Q: The target is a NUDIX hydrolase from Chloroflexota, possibly a single domain of it: MHTFRNMSQLNDWLLAKGVDTSSWGKNGSKTVTHLWQEYTRGEVSFQDSPPLRRVNVVQLNIRRDNQVLIEAAQEFCDGRLRHRNQPPSEKMKPGESYIDAALRCCQEELGVSPERVQIIPDTHKIIDVETESISYPGLKTQYTFHIVDATIKNLPESAFWKENEVKDKGDPIRRHYWVWQTV

The starting design is a 93-residue minibinder: MKSILEKLAEKIKEENKELIKEMALIVSVGPVNIDGKKHENALTLILDDDASNVLIILAEYDKKSKDFKLIVKYKGGKLSEKALEIVDKLKVD

Folding the sequences together gives this model.
Amino acid sequence: MHTFRNMSQLNDWLLAKGVDTSSWGKNGSKTVTHLWQEYTRGEVSFQDSPPLRRVNVVQLNIRRDNQVLIEAAQEFCDGRLRHRNQPPSEKMKPGESYIDAALRCCQEELGVSPERVQIIPDTHKIIDVETESISYPGLKTQYTFHIVDATIKNLPESAFWKENEVKDKGDPIRRHYWVWQTV
Amino acid sequence: MKSILEKLAEKIKEENKELIKEMALIVSVGPVNIDGKKHENALTLILDDDASNVLIILAEYDKKSKDFKLIVKYKGGKLSEKALEIVDKLKVD
């Protein structure tokens, strides 16, 4: 894990690694400032050799019998619905284990305390993908997906809405629609 | 000379420019590691900015047809309506 104390160090590192940032912020790409914000928020980390932006994601298969829990829709504060079809997932923080990230994901996405969650470590799968970044041209991104099964006590047996309990300023989503899908 | 997966990735990018511009779809050809096994050349689709859905496709040579067969190696999550359209166009197993 390569660390930076300020944005100037990040800029110097990019230059030293031969990353041309002159095009950043154009044609759908993002700025060095945005990359710095991702880093300070704990959303990404950096590898020095070879230079990589690293994103770690936990994805949960929350199981009940032959079913898994899937987010089917999001309702925005303005009432608009966006249809989804995705498992609970979360970007992992620096130094966070996949177990801790999974527990935090359940808390943040479903409002479920850790004592209700049983992570099943024998199901843990790791997938590493290296991509060229559209957001940060010239700086490759490595995604690491941690996929794991879990069970949660006392979830509703039918589809349910979950209110966004902690309303961040600027978070446009009011609530999430969860369904059980047969696998 | 471009591989079959690189040609497919370019077609997917061309057909989905708006999703790519909005960062709702990432299309990549390159190495992946799945449970410690490295695949040097895989087509990866990552959907949504939070990487909630991942589709990984390999091209494997099929001796019977003397052509490459596309194999879904990993499919994380249940694909969105748009991702299902992309998968249907790929005609993979």

How does it sit on the target?

A: All structures and binding changes here are computed predictions, not measurements. The binder's second strand and the following loop run along the target's Lys125 to Val129, with backbone hydrogen bonds from binder Asn33 and Asp35. Binder Ile46 rests on target Tyr143 and Phe145, while binder Asp48 forms a salt bridge with target Arg84.

Q: What do the binder swaps Val32 to Asn and Lys78 to Arg do?

A: This mutant ranks far lower than the start. Binder Val32 normally lies against target Val129, and binder Lys78, in a loop, meets target Asn85 and Gln181. The mutant has no reliable placement, so contacts cannot tell which swap matters.

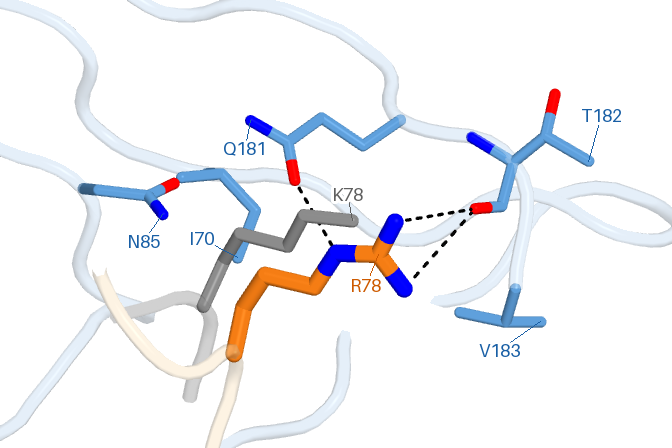
Lys78 to Arg, with the old side chain gray, the new one orange, and target residues including Asn85 and Gln181 blue. These views use one predicted model apiece and draw its polar contacts as dashes; the text goes by what most predictions agree on, which may be fewer bonds.

Q: What about Val32 to Ser with Asp48 to Gln?

A: The pair is predicted to be deleterious. Serine offers target Val129 less nonpolar surface, and glutamine lacks the charge that pairs the binder's loop with target Arg84. Either could matter, but the binding position is uncertain.

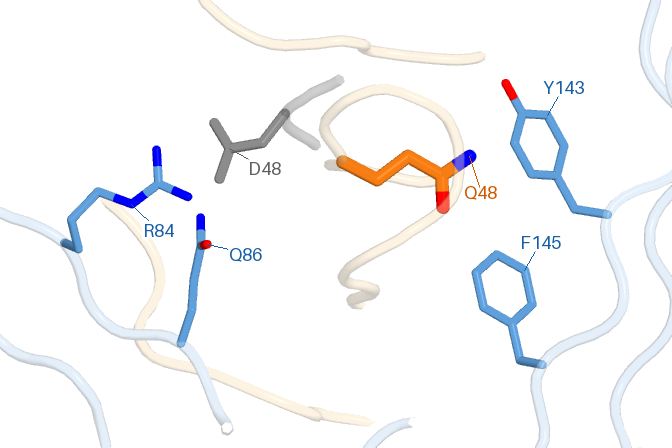
Asp48 to Gln, overlaid on the earlier pose beside target Arg84 and Gln86.

Q: And Lys78 to Glu alone?

A: It comes out ahead and becomes the parent sequence, the design that further swaps build on. The residue still touches target Gln181 but gives up its contact and backbone hydrogen bond with target Asn85. Those changes do not explain the gain.

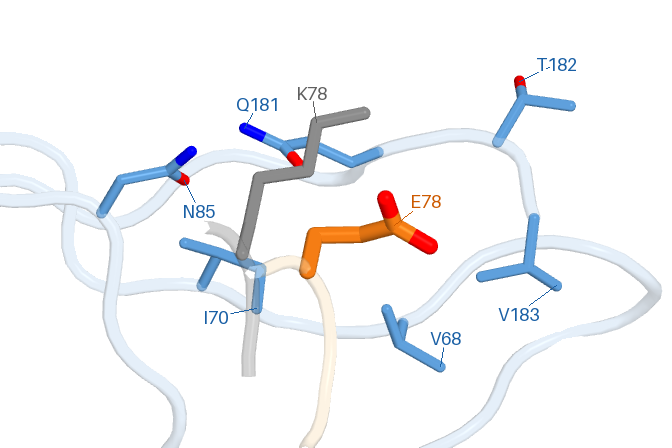
Lys78 to Glu near target Ile70, Asn85 and Gln181.

Q: How does Ile46 to Met fare?

A: It ranks lower than the parent sequence. On the binder's fourth strand, methionine keeps target Tyr143 but loses Phe145, and binder Asp48 loses its salt bridge to target Arg84. Branched isoleucine may fit this aromatic patch better than a flexible chain.

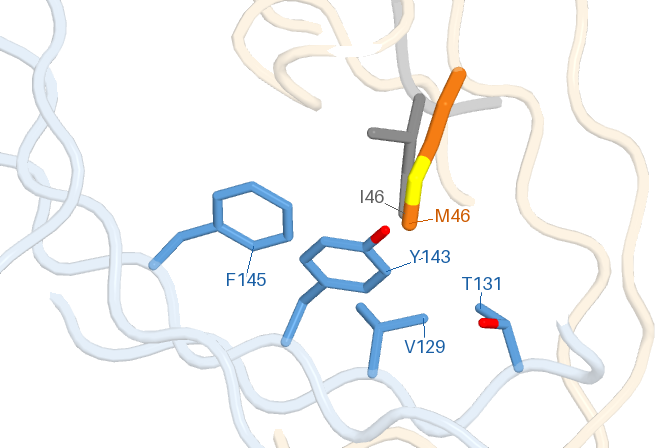
Ile46 to Met beside target Tyr143 and Phe145.

Q: What happens with Val32 to Asn plus Ile34 to Val?

A: The mutant falls far behind in the prediction, without a dependable pose. The original second-strand residues cover target Val129 and Ile127. Making one polar and shortening the other plausibly weakens that nonpolar seam.

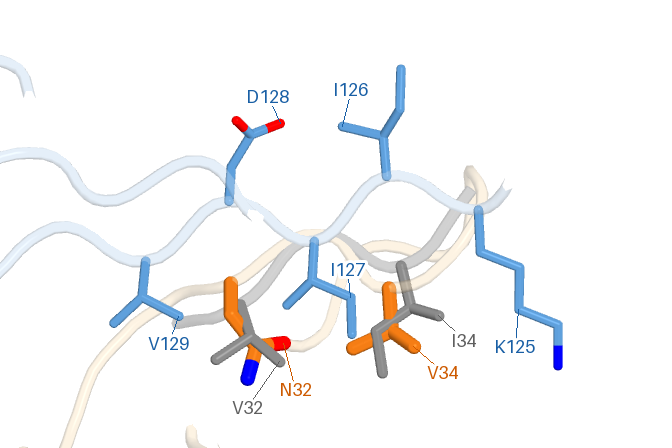
Val32 to Asn and Ile34 to Val along target Lys125 to Val129.

Q: And Val32 to Asn with Tyr74 to Ile?

A: That is predicted to be neutral, so the parent sequence stays. Binder Asn32 only grazes target Asp128 and Val129. Position 74, on the binder's sixth strand, leaves target Lys125, Ile127 and Ile147 for Pro87. The binder shifts and its Leu58 reaches target Ile127, which may compensate.

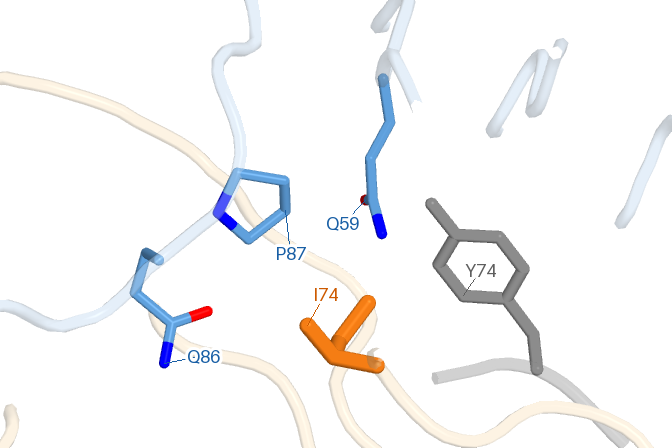
Tyr74 to Ile near target Gln59, Gln86 and Pro87, with the old binder overlaid on the new pose.

Q: What about Val32 to Ile and Asp35 to Ile?

A: Together they are predicted to be strongly deleterious, with no trustworthy placement. In the parent sequence, binder loop residue Asp35 leans on target Lys125 and bonds to the backbone of target Ile126 through both backbone and side chain. Isoleucine cannot make that side-chain bond, though neither swap is isolated.

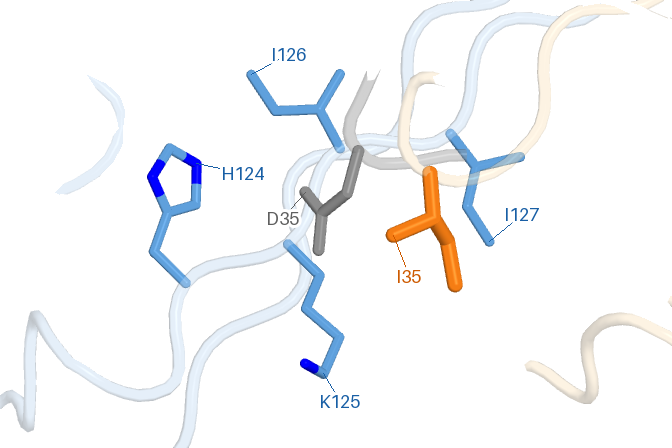
Asp35 to Ile beside target Lys125 and Ile126.

Q: What does Ile34 to Lys do?

A: It ranks far lower, and its pose is unresolved. Binder Ile34 normally sits against target Ile127, so a charge probably suits this nonpolar spot poorly, especially with target Lys125 nearby.

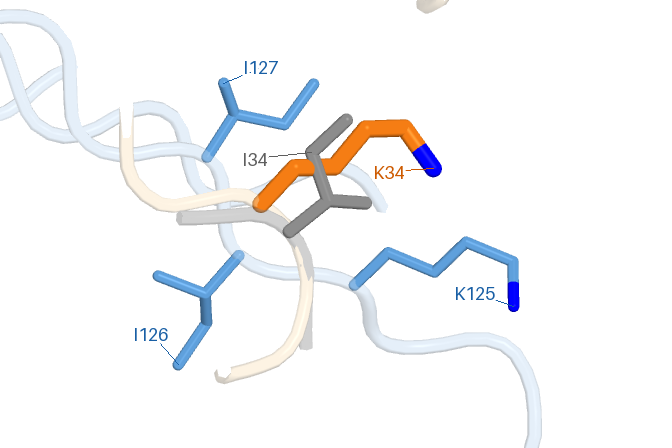
Ile34 to Lys facing target Lys125, Ile126 and Ile127.

Q: How about Lys21 to Leu with Ile46 to Gln?

A: This mutant comes out behind. Position 21, on the binder's first helix, goes from brushing target Gly28 to no lasting contact. Binder Gln46 keeps target Tyr143 but loses Phe145, and the salt bridge to target Arg84 disappears. The resemblance to the methionine mutant suggests that position 46 is responsible.

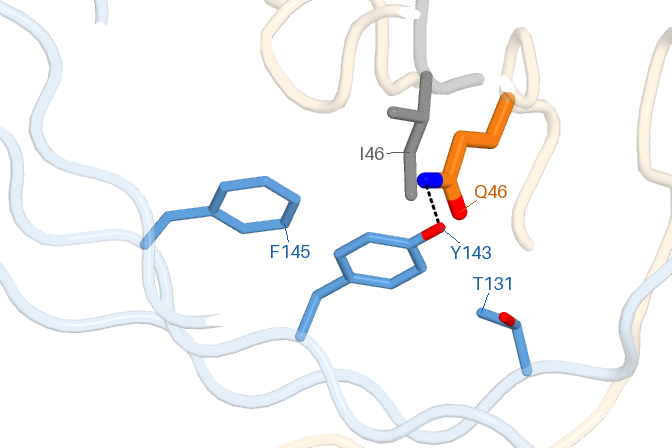
Ile46 to Gln near target Thr131, Tyr143 and Phe145.

Q: And Asp50 to Met?

A: The swap is predicted to be deleterious. This binder loop residue skims target Val57, Ser89 and Lys91 before, and only Val57 after, while binder Ala51 gains a backbone hydrogen bond to target Gln59. The contacts offer no clear cause.

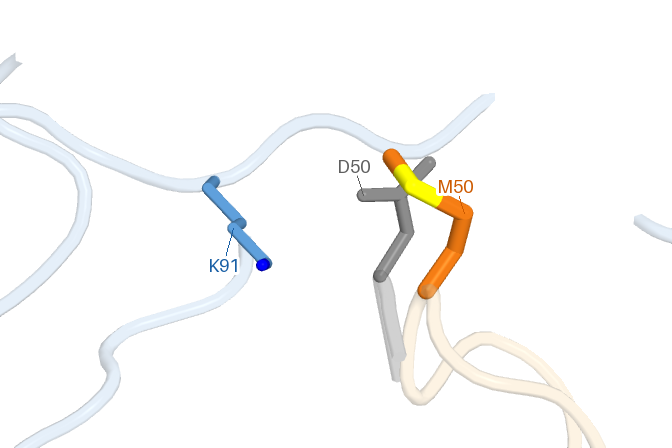
Asp50 to Met beside target Lys91.

Q: What comes of Glu14 to Lys with Gly30 to Asn?

A: The mutant ranks higher, and both swaps enter the parent sequence. Binder position 14, in the first helix, has no stable target contact either way, while Asn30 on the first strand now lightly meets target Val129 to Thr131. The pose shifts: binder Ile26 reaches target Ile134, and binder Ser28 and Asp48 hydrogen-bond to target Thr131 and Ser135, respectively. That may outweigh losses such as binder Ile46 leaving target Phe145.

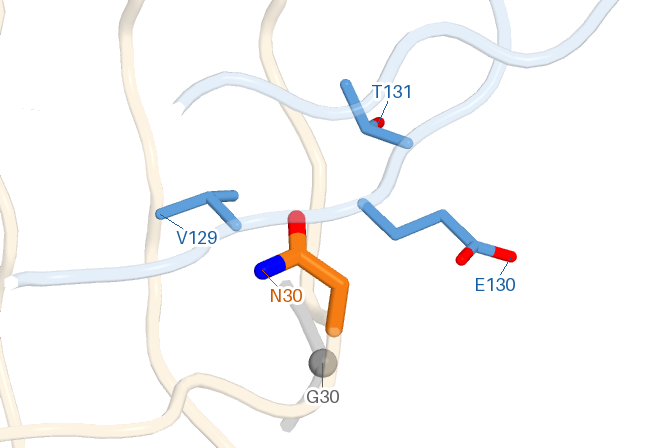
Gly30 to Asn alongside target Val129, Glu130 and Thr131.

Q: What about Asp48 to Glu with Asn53 to Leu?

A: They are predicted to be beneficial, and both carry forward. Binder Asp48 already pairs with target Arg53 and bonds to Ser135 and Tyr143. The longer glutamate keeps Arg53 and Ser135, trading Tyr143 for target Ser133 and the Ile134 backbone. On the binder's fifth strand, Asn53 hardly reaches target Gln86, whereas leucine nestles against target Ile127 and Phe145 and bonds to Gln59 through its backbone. Polar reach and nonpolar burial could each contribute.

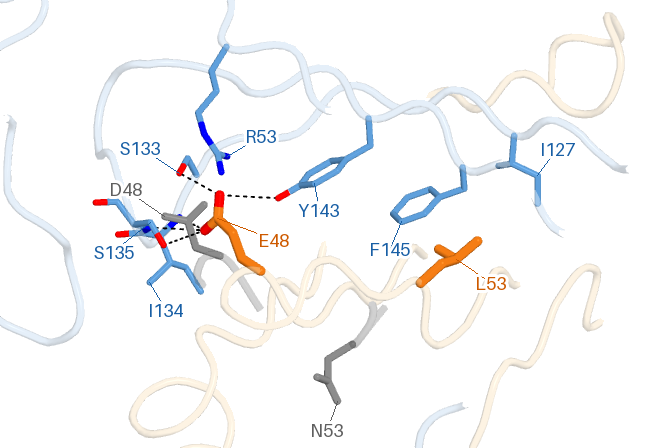
Asp48 to Glu and Asn53 to Leu among target Arg53, Ile127, Ser133, Ser135 and Phe145.

Q: How does Leu79 to Val compare?

A: It ranks level with the parent sequence and is not kept. This binder loop residue loses only glancing contact with target Asn85 and Gln86, which may explain the tolerance, although binder Gly77 also loses its backbone bond to target Gln86.

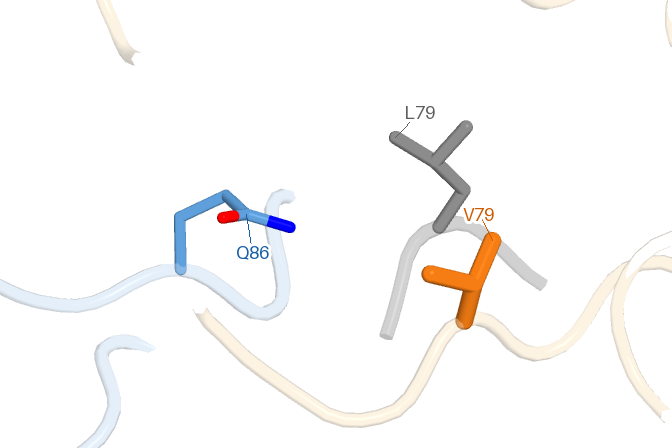
Leu79 to Val near target Gln86.

Q: And Glu48 to Asp with Glu78 to Lys?

A: These reversions are predicted to be neutral, so both glutamates stay. Binder Asp48 loses the salt bridge to target Arg53 but still bonds to the target's Ser133 to Ser135 loop and adds Tyr143. Binder Lys78 keeps the backbone bond to target Asn85 and adds contact with Gln181. The glutamates appear dispensable as a pair in this setting.

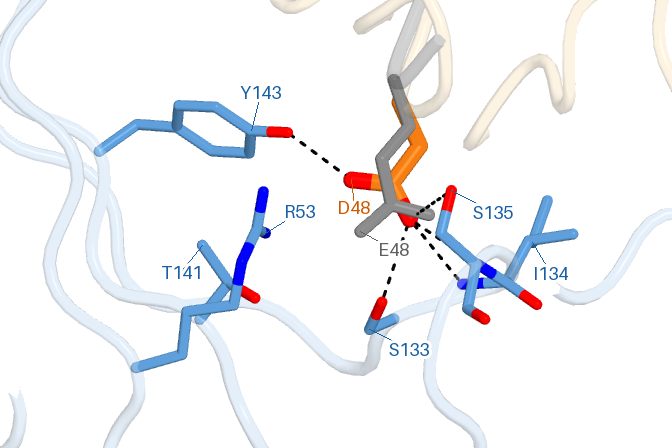
Glu48 to Asp among target Arg53, Ser133, Ser135 and Tyr143.

Q: What does Asp49 to Glu change?

A: The ranking is essentially unchanged, and the parent sequence stands. Either acid in this binder loop forms a salt bridge with target Lys30, so length seems unimportant here.

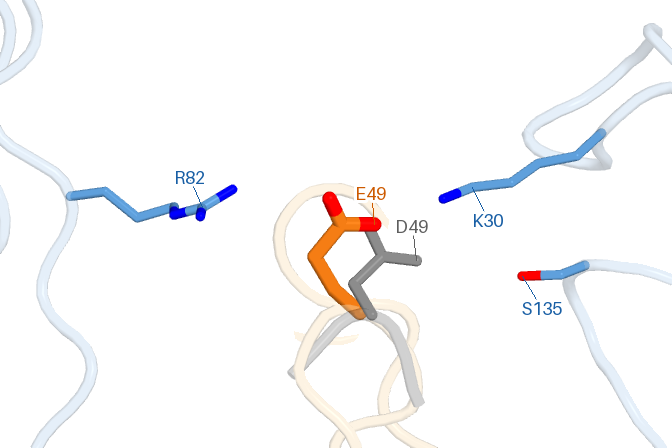
Asp49 to Glu near target Lys30, Arg82 and Ser135.

Q: How about Glu22 to Arg with Asp35 to Gln?

A: The mutant comes out about even and is set aside. Binder helix position 22 loses a faint contact with target Arg82. Binder Gln35 reproduces aspartate's contacts with target Lys125 and Ile126, suggesting that hydrogen bonding matters more there than charge.

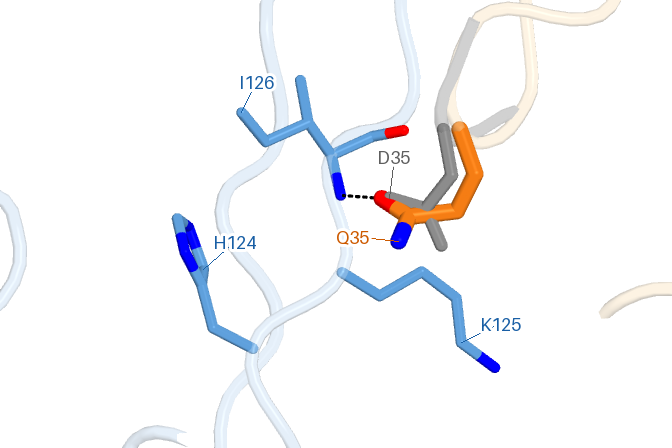
Asp35 to Gln beside target His124, Lys125 and Ile126.

Q: What happens with Ile46 to Lys and Asp50 to Glu?

A: The prediction is neutral, and neither is adopted. Binder Lys46 retains target Tyr143 but loses Phe145. Binder position 50 trades its salt bridge with target Arg84 for Arg82 and bonds to Gln74, but approaches the like-charged target Glu71. New backbone pairing between binder Pro31 and target Glu130 may help offset the losses.

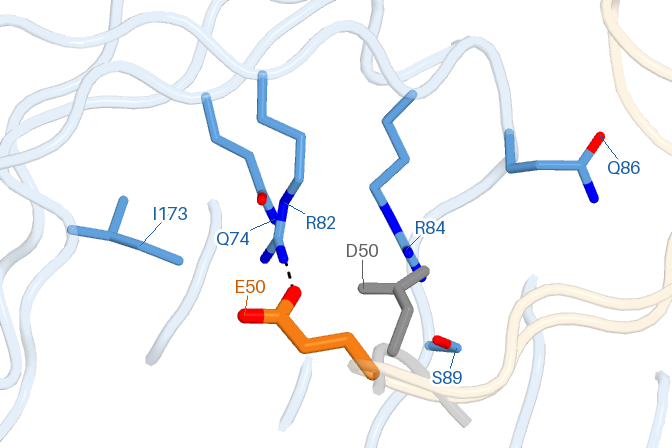
Asp50 to Glu near target Gln74, Arg82 and Arg84.

Q: And Asp50 to Glu with Glu78 to Tyr?

A: This mutant also ranks about the same, leaving the parent sequence unchanged. Binder Glu50 pairs with target Arg82 as well as Arg84, again close to target Glu71. Binder Tyr78 keeps the backbone bond to target Asn85 and lies against Ile70 and Gln181. The added contacts bring no clear predicted gain.

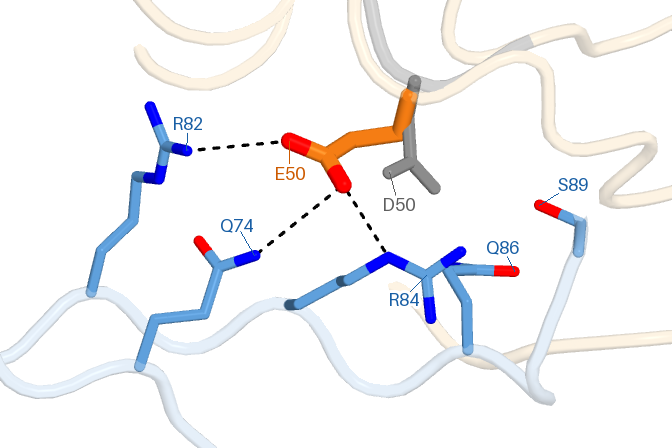
Asp50 to Glu among target Gln74, Arg82, Arg84 and Ser89.

Q: Which design ranks highest overall?

A: The one carrying Glu14 to Lys, Gly30 to Asn, Asp48 to Glu, Asn53 to Leu and Lys78 to Glu. It ranks far above the start, and its interface is predicted with confidence.

Its sequence is: MKSILEKLAEKIKKENKELIKEMALIVSVNPVNIDGKKHENALTLILEDDASLVLIILAEYDKKSKDFKLIVKYKGGELSEKALEIVDKLKVD

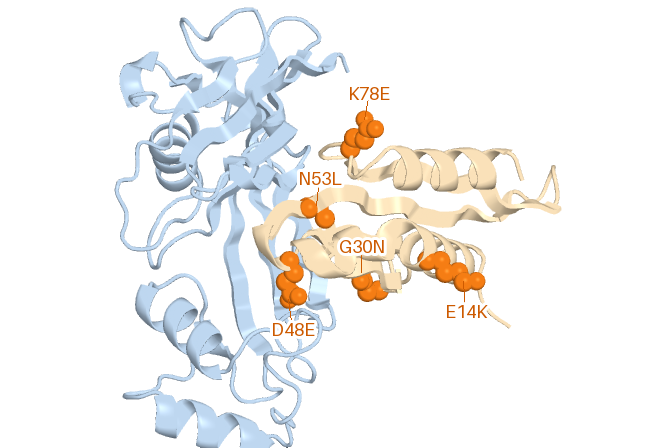
The whole final complex, with the target pale blue, the binder pale orange and side chains that differ from the start as orange spheres.

Q: What does this target want from a binder?

A: The predictions favor a strand paired with the target's Lys125 to Val129. On the binder, that means nonpolar Ile34, a hydrogen-bonding Asp or Gln at 35, and probably Val32, although asparagine is tolerated there in a shifted pose. They also favor nonpolar cover for target Ile127, Tyr143 and Phe145, supplied by binder Ile46 and Leu53, though leucine's benefit is seen only alongside Glu48.

An acidic binder loop at 48 to 50 complements target Arg53, Lys30 and Arg84, with either Asp or Glu appearing workable. Binder position 78 favors glutamate in the starting context but seems more permissive afterward.

The predictions most clearly disfavor lysine at binder position 34, followed by methionine at 46 or 50. Isoleucine at 35 and glutamine at 46 or 48 are also suspect, although that evidence comes only from paired swaps.